# Interface edits in a minibinder against a Bacillaceae sporulation protein

The binder covered a largely helical surface of a sporulation protein from Bacillaceae. This surface joins a stretch rich in acidic residues to the end of the target chain, where charged side chains give way to a terminal phenylalanine.

Target sequence: MRTIDSTLNYLRESLVNHRDNDMTKQIEDKLQTNDFRNEEEFVKSLDQEEIEYLDSVVEQELNYARNAEDDVRVKQLREIYALLF

Starting binder sequence: SKAKEIGEFAEEQLKKFIKKKEDDKEALNKVFKQIREQVDDAENDEEKIEMLKAIIEVVDKYIDQLPPEAKKFAKKFKKIAERVLDVLEDRLQ

A model of the two together, with the target as the first chain:
């Protein structure tokens, strides 16, 4: 069973490799500046461009995890998709 | 049902973008954010799945008639919604 904190941590870990993009910095700034009580509060803070960007980041990280045959990480990354709704 | 309500909301909003040729990013963000918030209010994964399917059906119905920016938004929204459906349906297996 996964907690809300765990999924947001998976998201934070996914962003580390994408810090050359201004959208990553924008999203990380929201996560760092705000003490979101749950994932619902975080999702409400995102606009559609941020959601679309997160989708692209997760897709790239998922491809890396699948190529590495890291089944645990694949499951973690797929949980981030459920966060987007 | 929430699936019927969100489908009717989505259809009404997309028709407005088509009729008014509305292509403003802020208006698009507002509508799709409201859709995501309604889906997030689902009581369980089965209801969320039904809501997402209703939204995708509506998007598919109108996507070719949308102005260019709205069409881009709708295509990306649909792609994300389909990925979420895949995750949720796997949970129910």
């Amino acid at each position: 069973m996964r907690t809300i904190d765990s999924t947001l941590n998976y998201l934070r870990e996914s962003l580390v490799n994408h810090r050359d993009n201004d959208m990553t910095k924008q999203i990380e700034d929201k996560l760092q500046t705000n003490d979101f009580r749950n994932e619902e509060e975080f999702v409400k803070s995102l606009d559609q461009e941020e959601i679309e960007y997160l989708d692209s980041v997760v897709e790239q990280e998922l491809n890396y995890a699948r190529n590495a045959e890291d089944d645990v990480r694949v499951k973690q990354l797929r949980e981030i998709y459920a966060l987007l709704f | 049902s929430k699936a019927k309500e969100i489908g009717e909301f989505a259809e009404e909003q997309l028709k407005k973008f088509i009729k008014k040729k509305e292509d403003d990013k802020e208006a698009l963000n507002k509508v799709f954010k409201q859709i995501r918030e309604q889906v997030d209010d689902a009581e369980n994964d089965e209801e969320k799945i039904e809501m997402l399917k209703a939204i995708i059906e509506v998007v598919d119905k109108y996507i070719d008639q949308l102005p260019p920016e709205a069409k881009k938004f709708a295509k990306k929204f649909k792609k994300i919604a389909e990925r979420v459906l895949d995750v949720l349906e796997d949970r129910l297996q």

The 93-residue minibinder met this surface with its second, third and fourth helices. Each mutant was compared with its parent, the best design up to that point. All structures were predicted and all outcomes computed from their interfaces, not measured.

## Val39→Ala

Val39→Ala gave a higher predicted affinity and was carried forward. This helix 2 position lay against target Phe85 before and after shortening. Binder Phe32 gained contact with target Gln48, and binder Val84 with target Ala82, although binder Lys76 lost its salt bridge to target Glu52. The smaller side chain may have let the surfaces settle closer together.

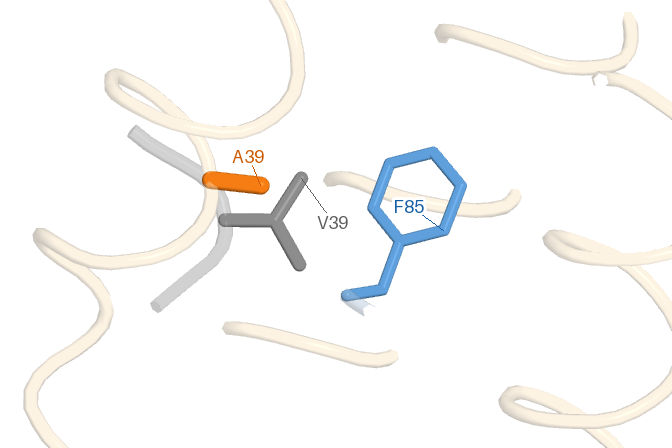
Binder Val39→Ala beside target Phe85, with the old side chain in gray, the new one in orange and the target in blue. Throughout, dashed lines are the polar contacts of just the one model drawn; the discussion ignores those that don't recur across predictions.

## Lys33→Thr

Predicted affinity was essentially unchanged by Lys33→Thr, and the parent was kept. In helix 2, lysine had hydrogen-bonded to the backbone of target Lys44, whereas the shorter threonine reached that of target Gln48. One polar contact apparently substituted for another.

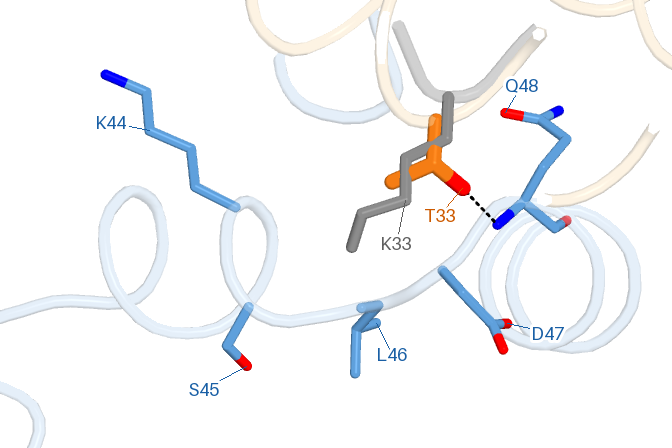
Binder Lys33→Thr beside target residues Lys44 to Gln48.

## Val84→Phe

With Val84→Phe, predicted affinity was far lower. The helix 4 valine had rested against target Ala82 and Phe85, and the mutant could not be placed reliably on the target. There was probably too little room for an aromatic ring.

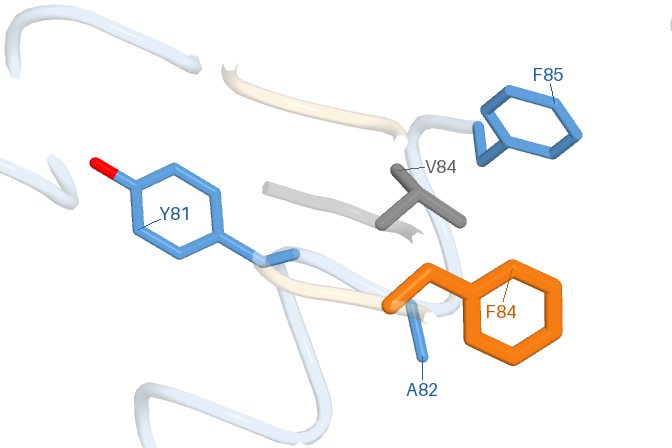
Binder Val84→Phe with target Tyr81, Ala82 and Phe85.

## Lys33→Gly + Arg36→Met

The Lys33→Gly + Arg36→Met mutant had a far lower predicted affinity, and its binding geometry was uncertain. Binder Arg36 had hydrogen-bonded to target Gln48 and the Leu46 backbone while lying against target Ile51 and Phe85. Methionine cannot donate those bonds, and glycine both removes the lysine's hydrogen bond and may loosen helix 2. Either edit could have been responsible.

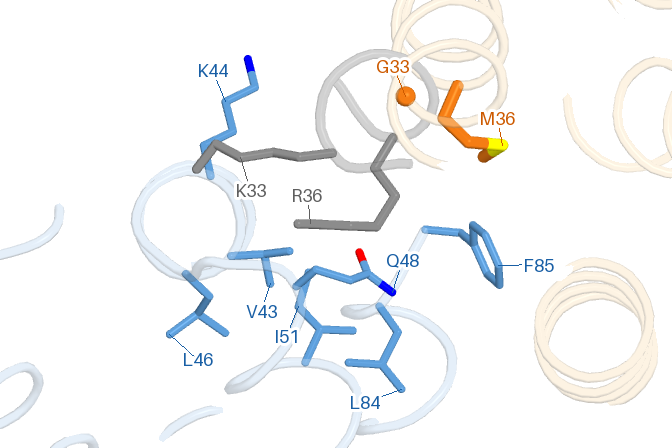
Binder Lys33→Gly + Arg36→Met with target Lys44, Leu46, Gln48, Ile51 and Phe85.

## Lys76→Arg

Lys76→Arg left predicted affinity about the same and was not retained. The helix 4 arginine kept lysine's contact with target Glu52 and added a salt bridge to it, without evident benefit.

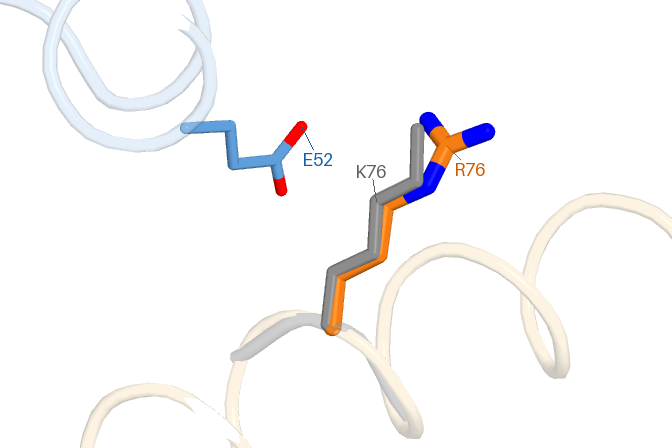
Binder Lys76→Arg next to target Glu52.

## Arg83→Pro

Predicted affinity was far lower after Arg83→Pro, and no dependable complex emerged. The arginine had formed salt bridges with target Asp55 and Glu59 and a hydrogen bond with target Tyr81. Proline offers none of these and, lacking a backbone amide hydrogen, may also have distorted helix 4.

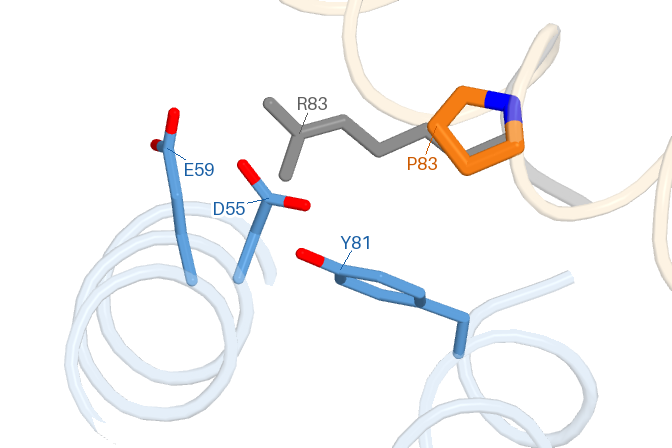
Binder Arg83→Pro, laid onto the parent's pose, with target Asp55, Glu59 and Tyr81.

## Lys48→Leu

Lys48→Leu sharply lowered predicted affinity, leaving the binder's placement unresolved. From helix 3, the lysine had hydrogen-bonded to the backbone of target Phe85. Because that residue ends the chain shown, a positive amine plausibly suits it, whereas leucine offers no polar partner.

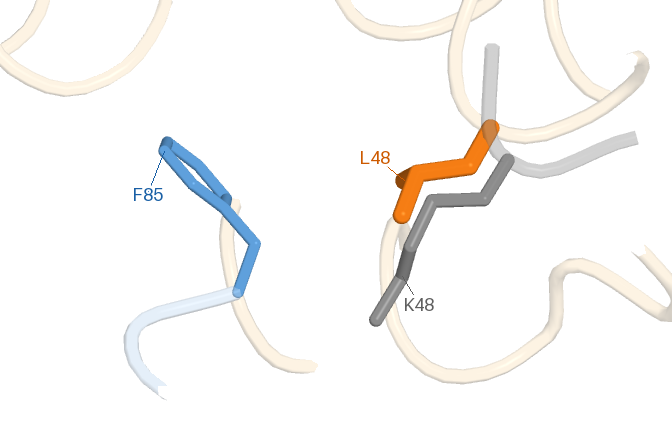
Binder Lys48→Leu beside target Phe85.

## Arg83→Glu + Val84→Met

Together, Arg83→Glu + Val84→Met gave a lower predicted affinity. The glutamate paired with target Arg78 in place of the arginine's bridges to target Asp55 and Glu59, while methionine kept valine's contacts with target Ala82 and Phe85. Binder Arg36 also lost its hold on target Leu46 and Ile51. Charge reversal beside an acidic patch and added bulk were both plausible costs.

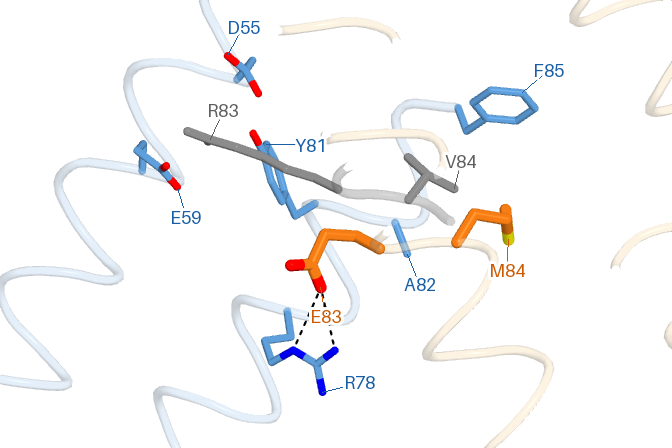
Binder Arg83→Glu + Val84→Met with target Asp55, Glu59, Arg78, Tyr81, Ala82 and Phe85.

## Asp86→Glu

Asp86→Glu made no appreciable difference to predicted affinity, so the parent stood. The helix 4 aspartate had formed a salt bridge with target Arg78, which the longer glutamate only grazed. That bridge seemingly contributed little, perhaps because binder Asp90 also paired with the same arginine.

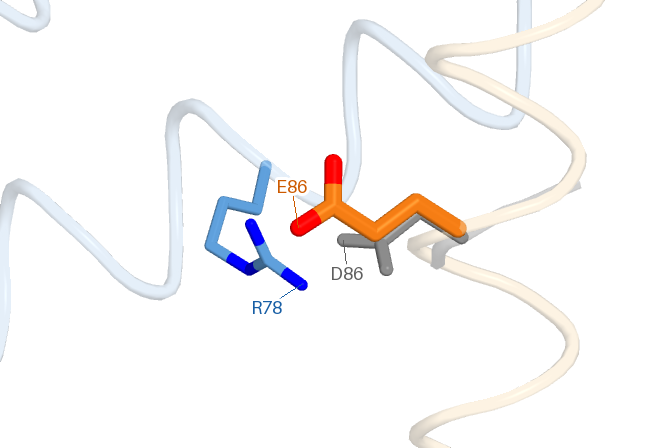
Binder Asp86→Glu near target Arg78.

## Lys33→Tyr + Arg36→Met

A far lower predicted affinity followed Lys33→Tyr + Arg36→Met, with no trustworthy bound arrangement. Both side chains that had hydrogen-bonded to the target backbone at Lys44 and Leu46 were again replaced. The shared Arg36→Met edit was the likelier cause, since threonine had been tolerated at binder position 33, but it was never tested alone.

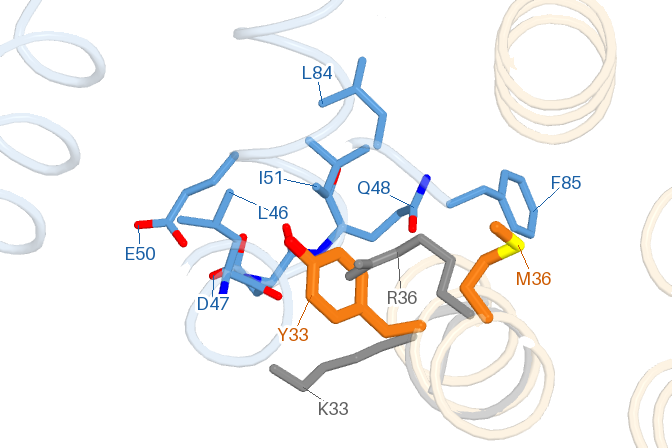
Binder Lys33→Tyr + Arg36→Met, laid onto the parent's pose, with target Leu46, Asp47, Gln48, Ile51 and Phe85.

## Leu52→Trp

For Leu52→Trp in helix 3, predicted affinity was lower. Tryptophan touched target Phe85 as leucine had, but binder Phe32 lost contact with target Gln48. The large indole may have shifted the binder without improving the fit around the phenylalanine.

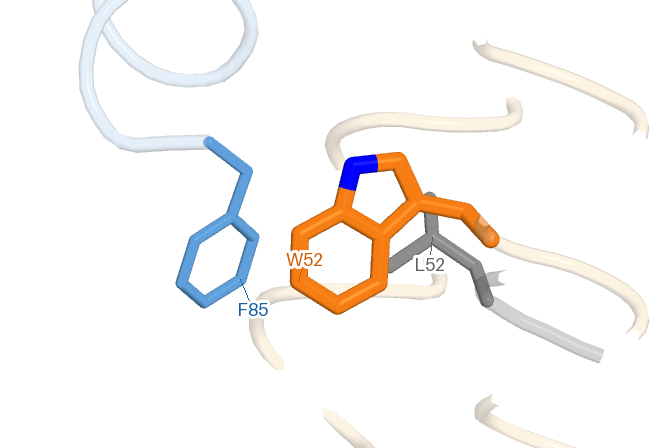
Binder Leu52→Trp next to target Phe85.

## Val84→Ala

Val84→Ala produced a far higher predicted affinity, and this mutant became the parent. Valine had pressed against target Ala82 and Phe85, whereas alanine only brushed these residues and target Tyr81. Other contacts also disappeared, including the hydrogen bond from binder Arg83 to target Tyr81, so the contacts alone did not explain the gain. Relief of crowding would fit both this result and the poorer mutants carrying phenylalanine or methionine here.

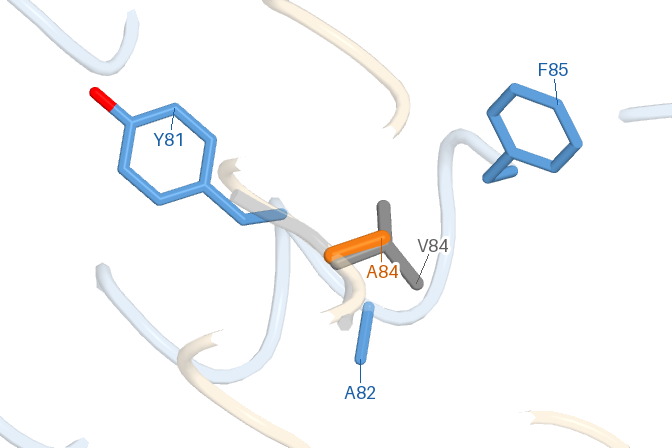
Binder Val84→Ala with target Tyr81, Ala82 and Phe85.

## Ala27→Val + Asp86→Glu

Predicted affinity held steady with Ala27→Val + Asp86→Glu, and neither edit was kept. Binder position 27, in helix 2, made no lasting target contact with either side chain. Glutamate again exchanged the salt bridge to target Arg78 for a marginal contact.

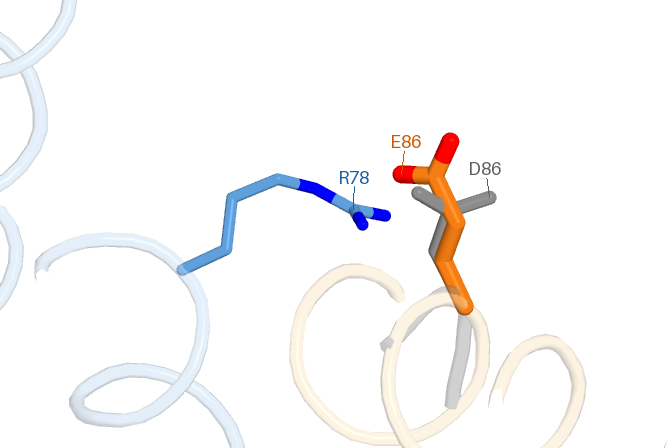
Binder Asp86→Glu beside target Arg78.

## Arg83→Met

Arg83→Met lowered predicted affinity. Methionine stayed against target Tyr81 but gave up the salt bridges to target Asp55 and Glu59. As methionine is long and well suited to helices, this single edit suggested that the arginine's charged tip mattered in its own right.

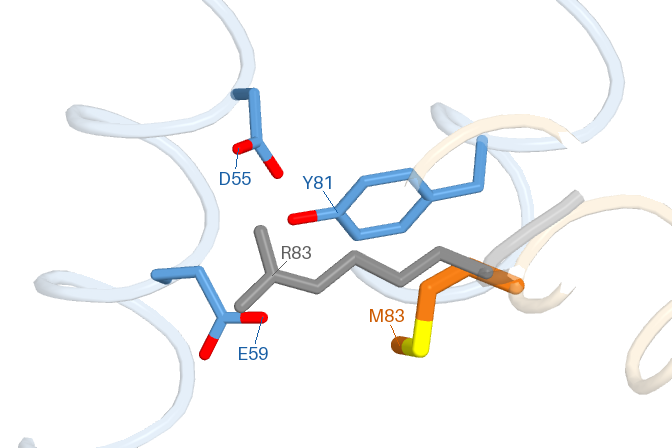
Binder Arg83→Met with target Asp55, Glu59 and Tyr81.

## Phe32→Tyr

The Phe32→Tyr mutant was lower in predicted affinity than its parent. The helix 2 ring still lay against target Gln48, but binder Asn29 lost contact with that residue, and binder Arg36 traded its hydrogen bond to it for one to the backbone of target Val43. The added hydroxyl may have disturbed this polar network.

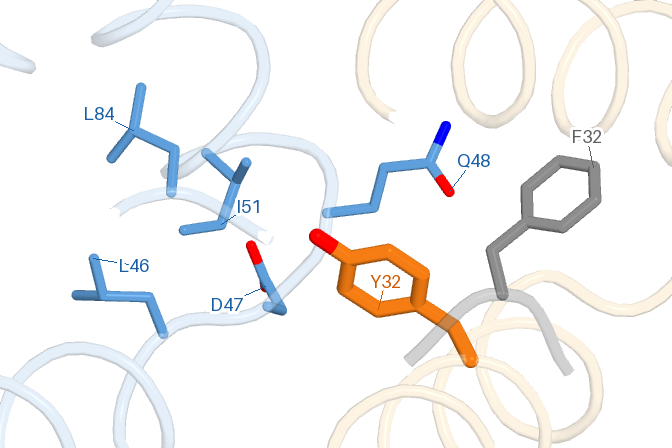
Binder Phe32→Tyr with target Leu46, Asp47, Gln48, Ile51 and Leu84.

## Lys48→Met + Arg83→Ala

Lys48→Met + Arg83→Ala brought predicted affinity far below the parent's. Methionine lost lysine's hydrogen bond to target Phe85 and found no stable replacement, while alanine touched target Tyr81 but neither Asp55 nor Glu59. Single edits at each position had been costly, so both losses probably contributed.

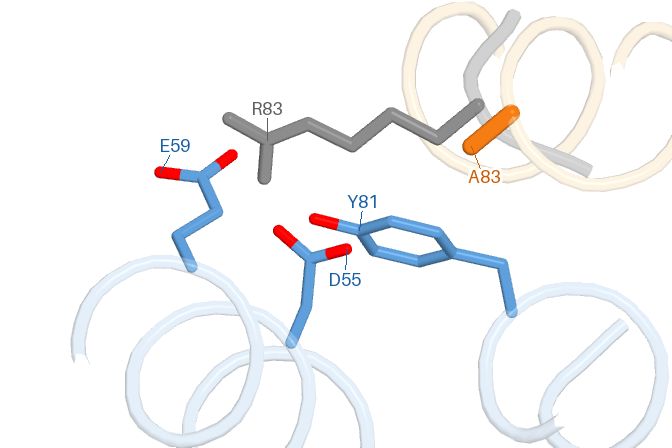
Binder Arg83→Ala with target Asp55, Glu59 and Tyr81.

## Phe77→Met + Arg83→Phe

Predicted affinity was lower for Phe77→Met + Arg83→Phe, both in helix 4. Methionine preserved the contact with target Phe85, and the new phenylalanine met target Tyr81 but could not pair with target Asp55 or Glu59. The missing salt bridges were a likely cause, although an effect of Phe77→Met could not be excluded.

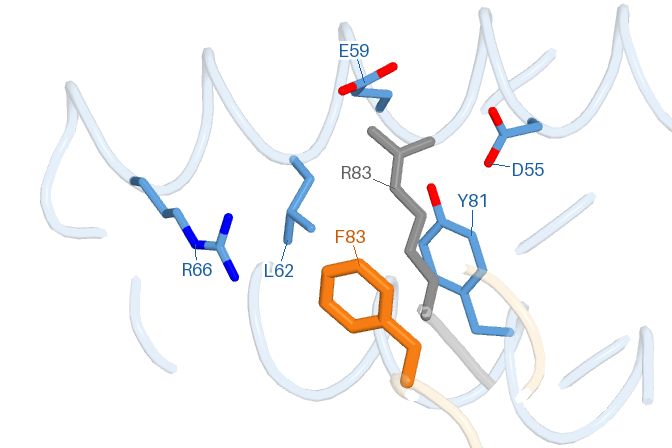
Binder Arg83→Phe with target Asp55, Glu59, Leu62, Arg66 and Tyr81.

## Asp40→Ser + Phe73→Arg

Asp40→Ser + Phe73→Arg gave a higher predicted affinity, and both edits were retained. In helix 2, aspartate had lain against target Lys44, which serine scarcely reached. In helix 4, arginine turned an aromatic contact with target Glu52 into a salt bridge. Both edits shifted the binder's charge in the positive direction, which may suit this acidic surface, but their contributions were not separated.

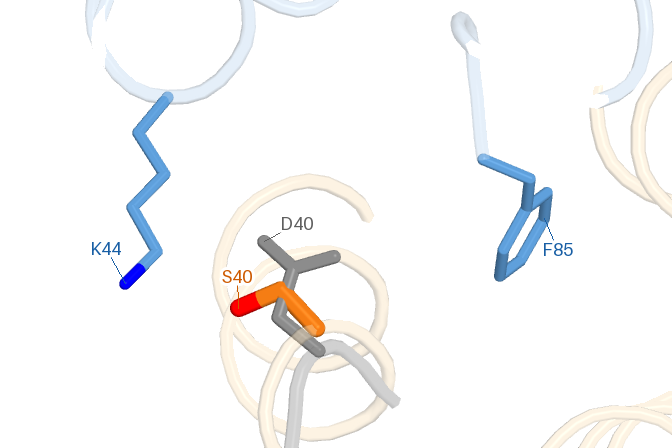
Binder Asp40→Ser with target Lys44 and Phe85.

## The best design and the target's preferences

The best design carried Val39→Ala + Asp40→Ser + Phe73→Arg + Val84→Ala, and its predicted affinity was far higher than that of the starting binder. Its interface was modelled with confidence.

Final binder sequence: SKAKEIGEFAEEQLKKFIKKKEDDKEALNKVFKQIREQASDAENDEEKIEMLKAIIEVVDKYIDQLPPEAKKRAKKFKKIAERALDVLEDRLQ

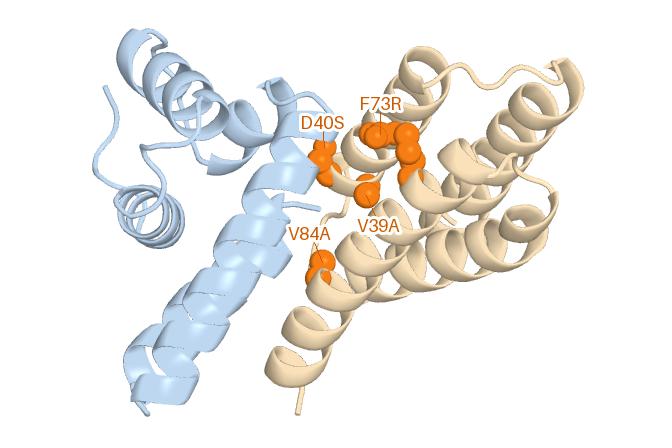
The whole final complex, with the target in pale blue, the binder in pale orange and the side chains that differ from the start as orange spheres.

The predictions favored a nonpolar but uncrowded pocket for target Phe85, lined by binder Ala39, Leu52, Ile55, Phe77 and Ala81. Alanine was preferred to valine at binder position 39, and much more strongly at position 84. Nearby, binder Phe32 lay against target Gln48, and binder Ile80 and Val87 extended the packing along the target helices.

Around this pocket, the predictions favored positive side chains with specific partners: binder Lys48 for the backbone of target Phe85, and binder Arg83 for target Asp55 and Glu59. Paired edits gave less direct support to binder Arg36, bonded to target Leu46 and Gln48, and to binder Arg73, facing target Glu52, in combination with binder Ser40. Binder positions 27, 33, 76 and 86 tolerated modest substitutions without gain.

The changes to avoid, on these predictions, were extra bulk at binder positions 52 and 84, a ring hydroxyl at 32, proline at 83, and removal of the positive side chains at 48, 83 and probably 36.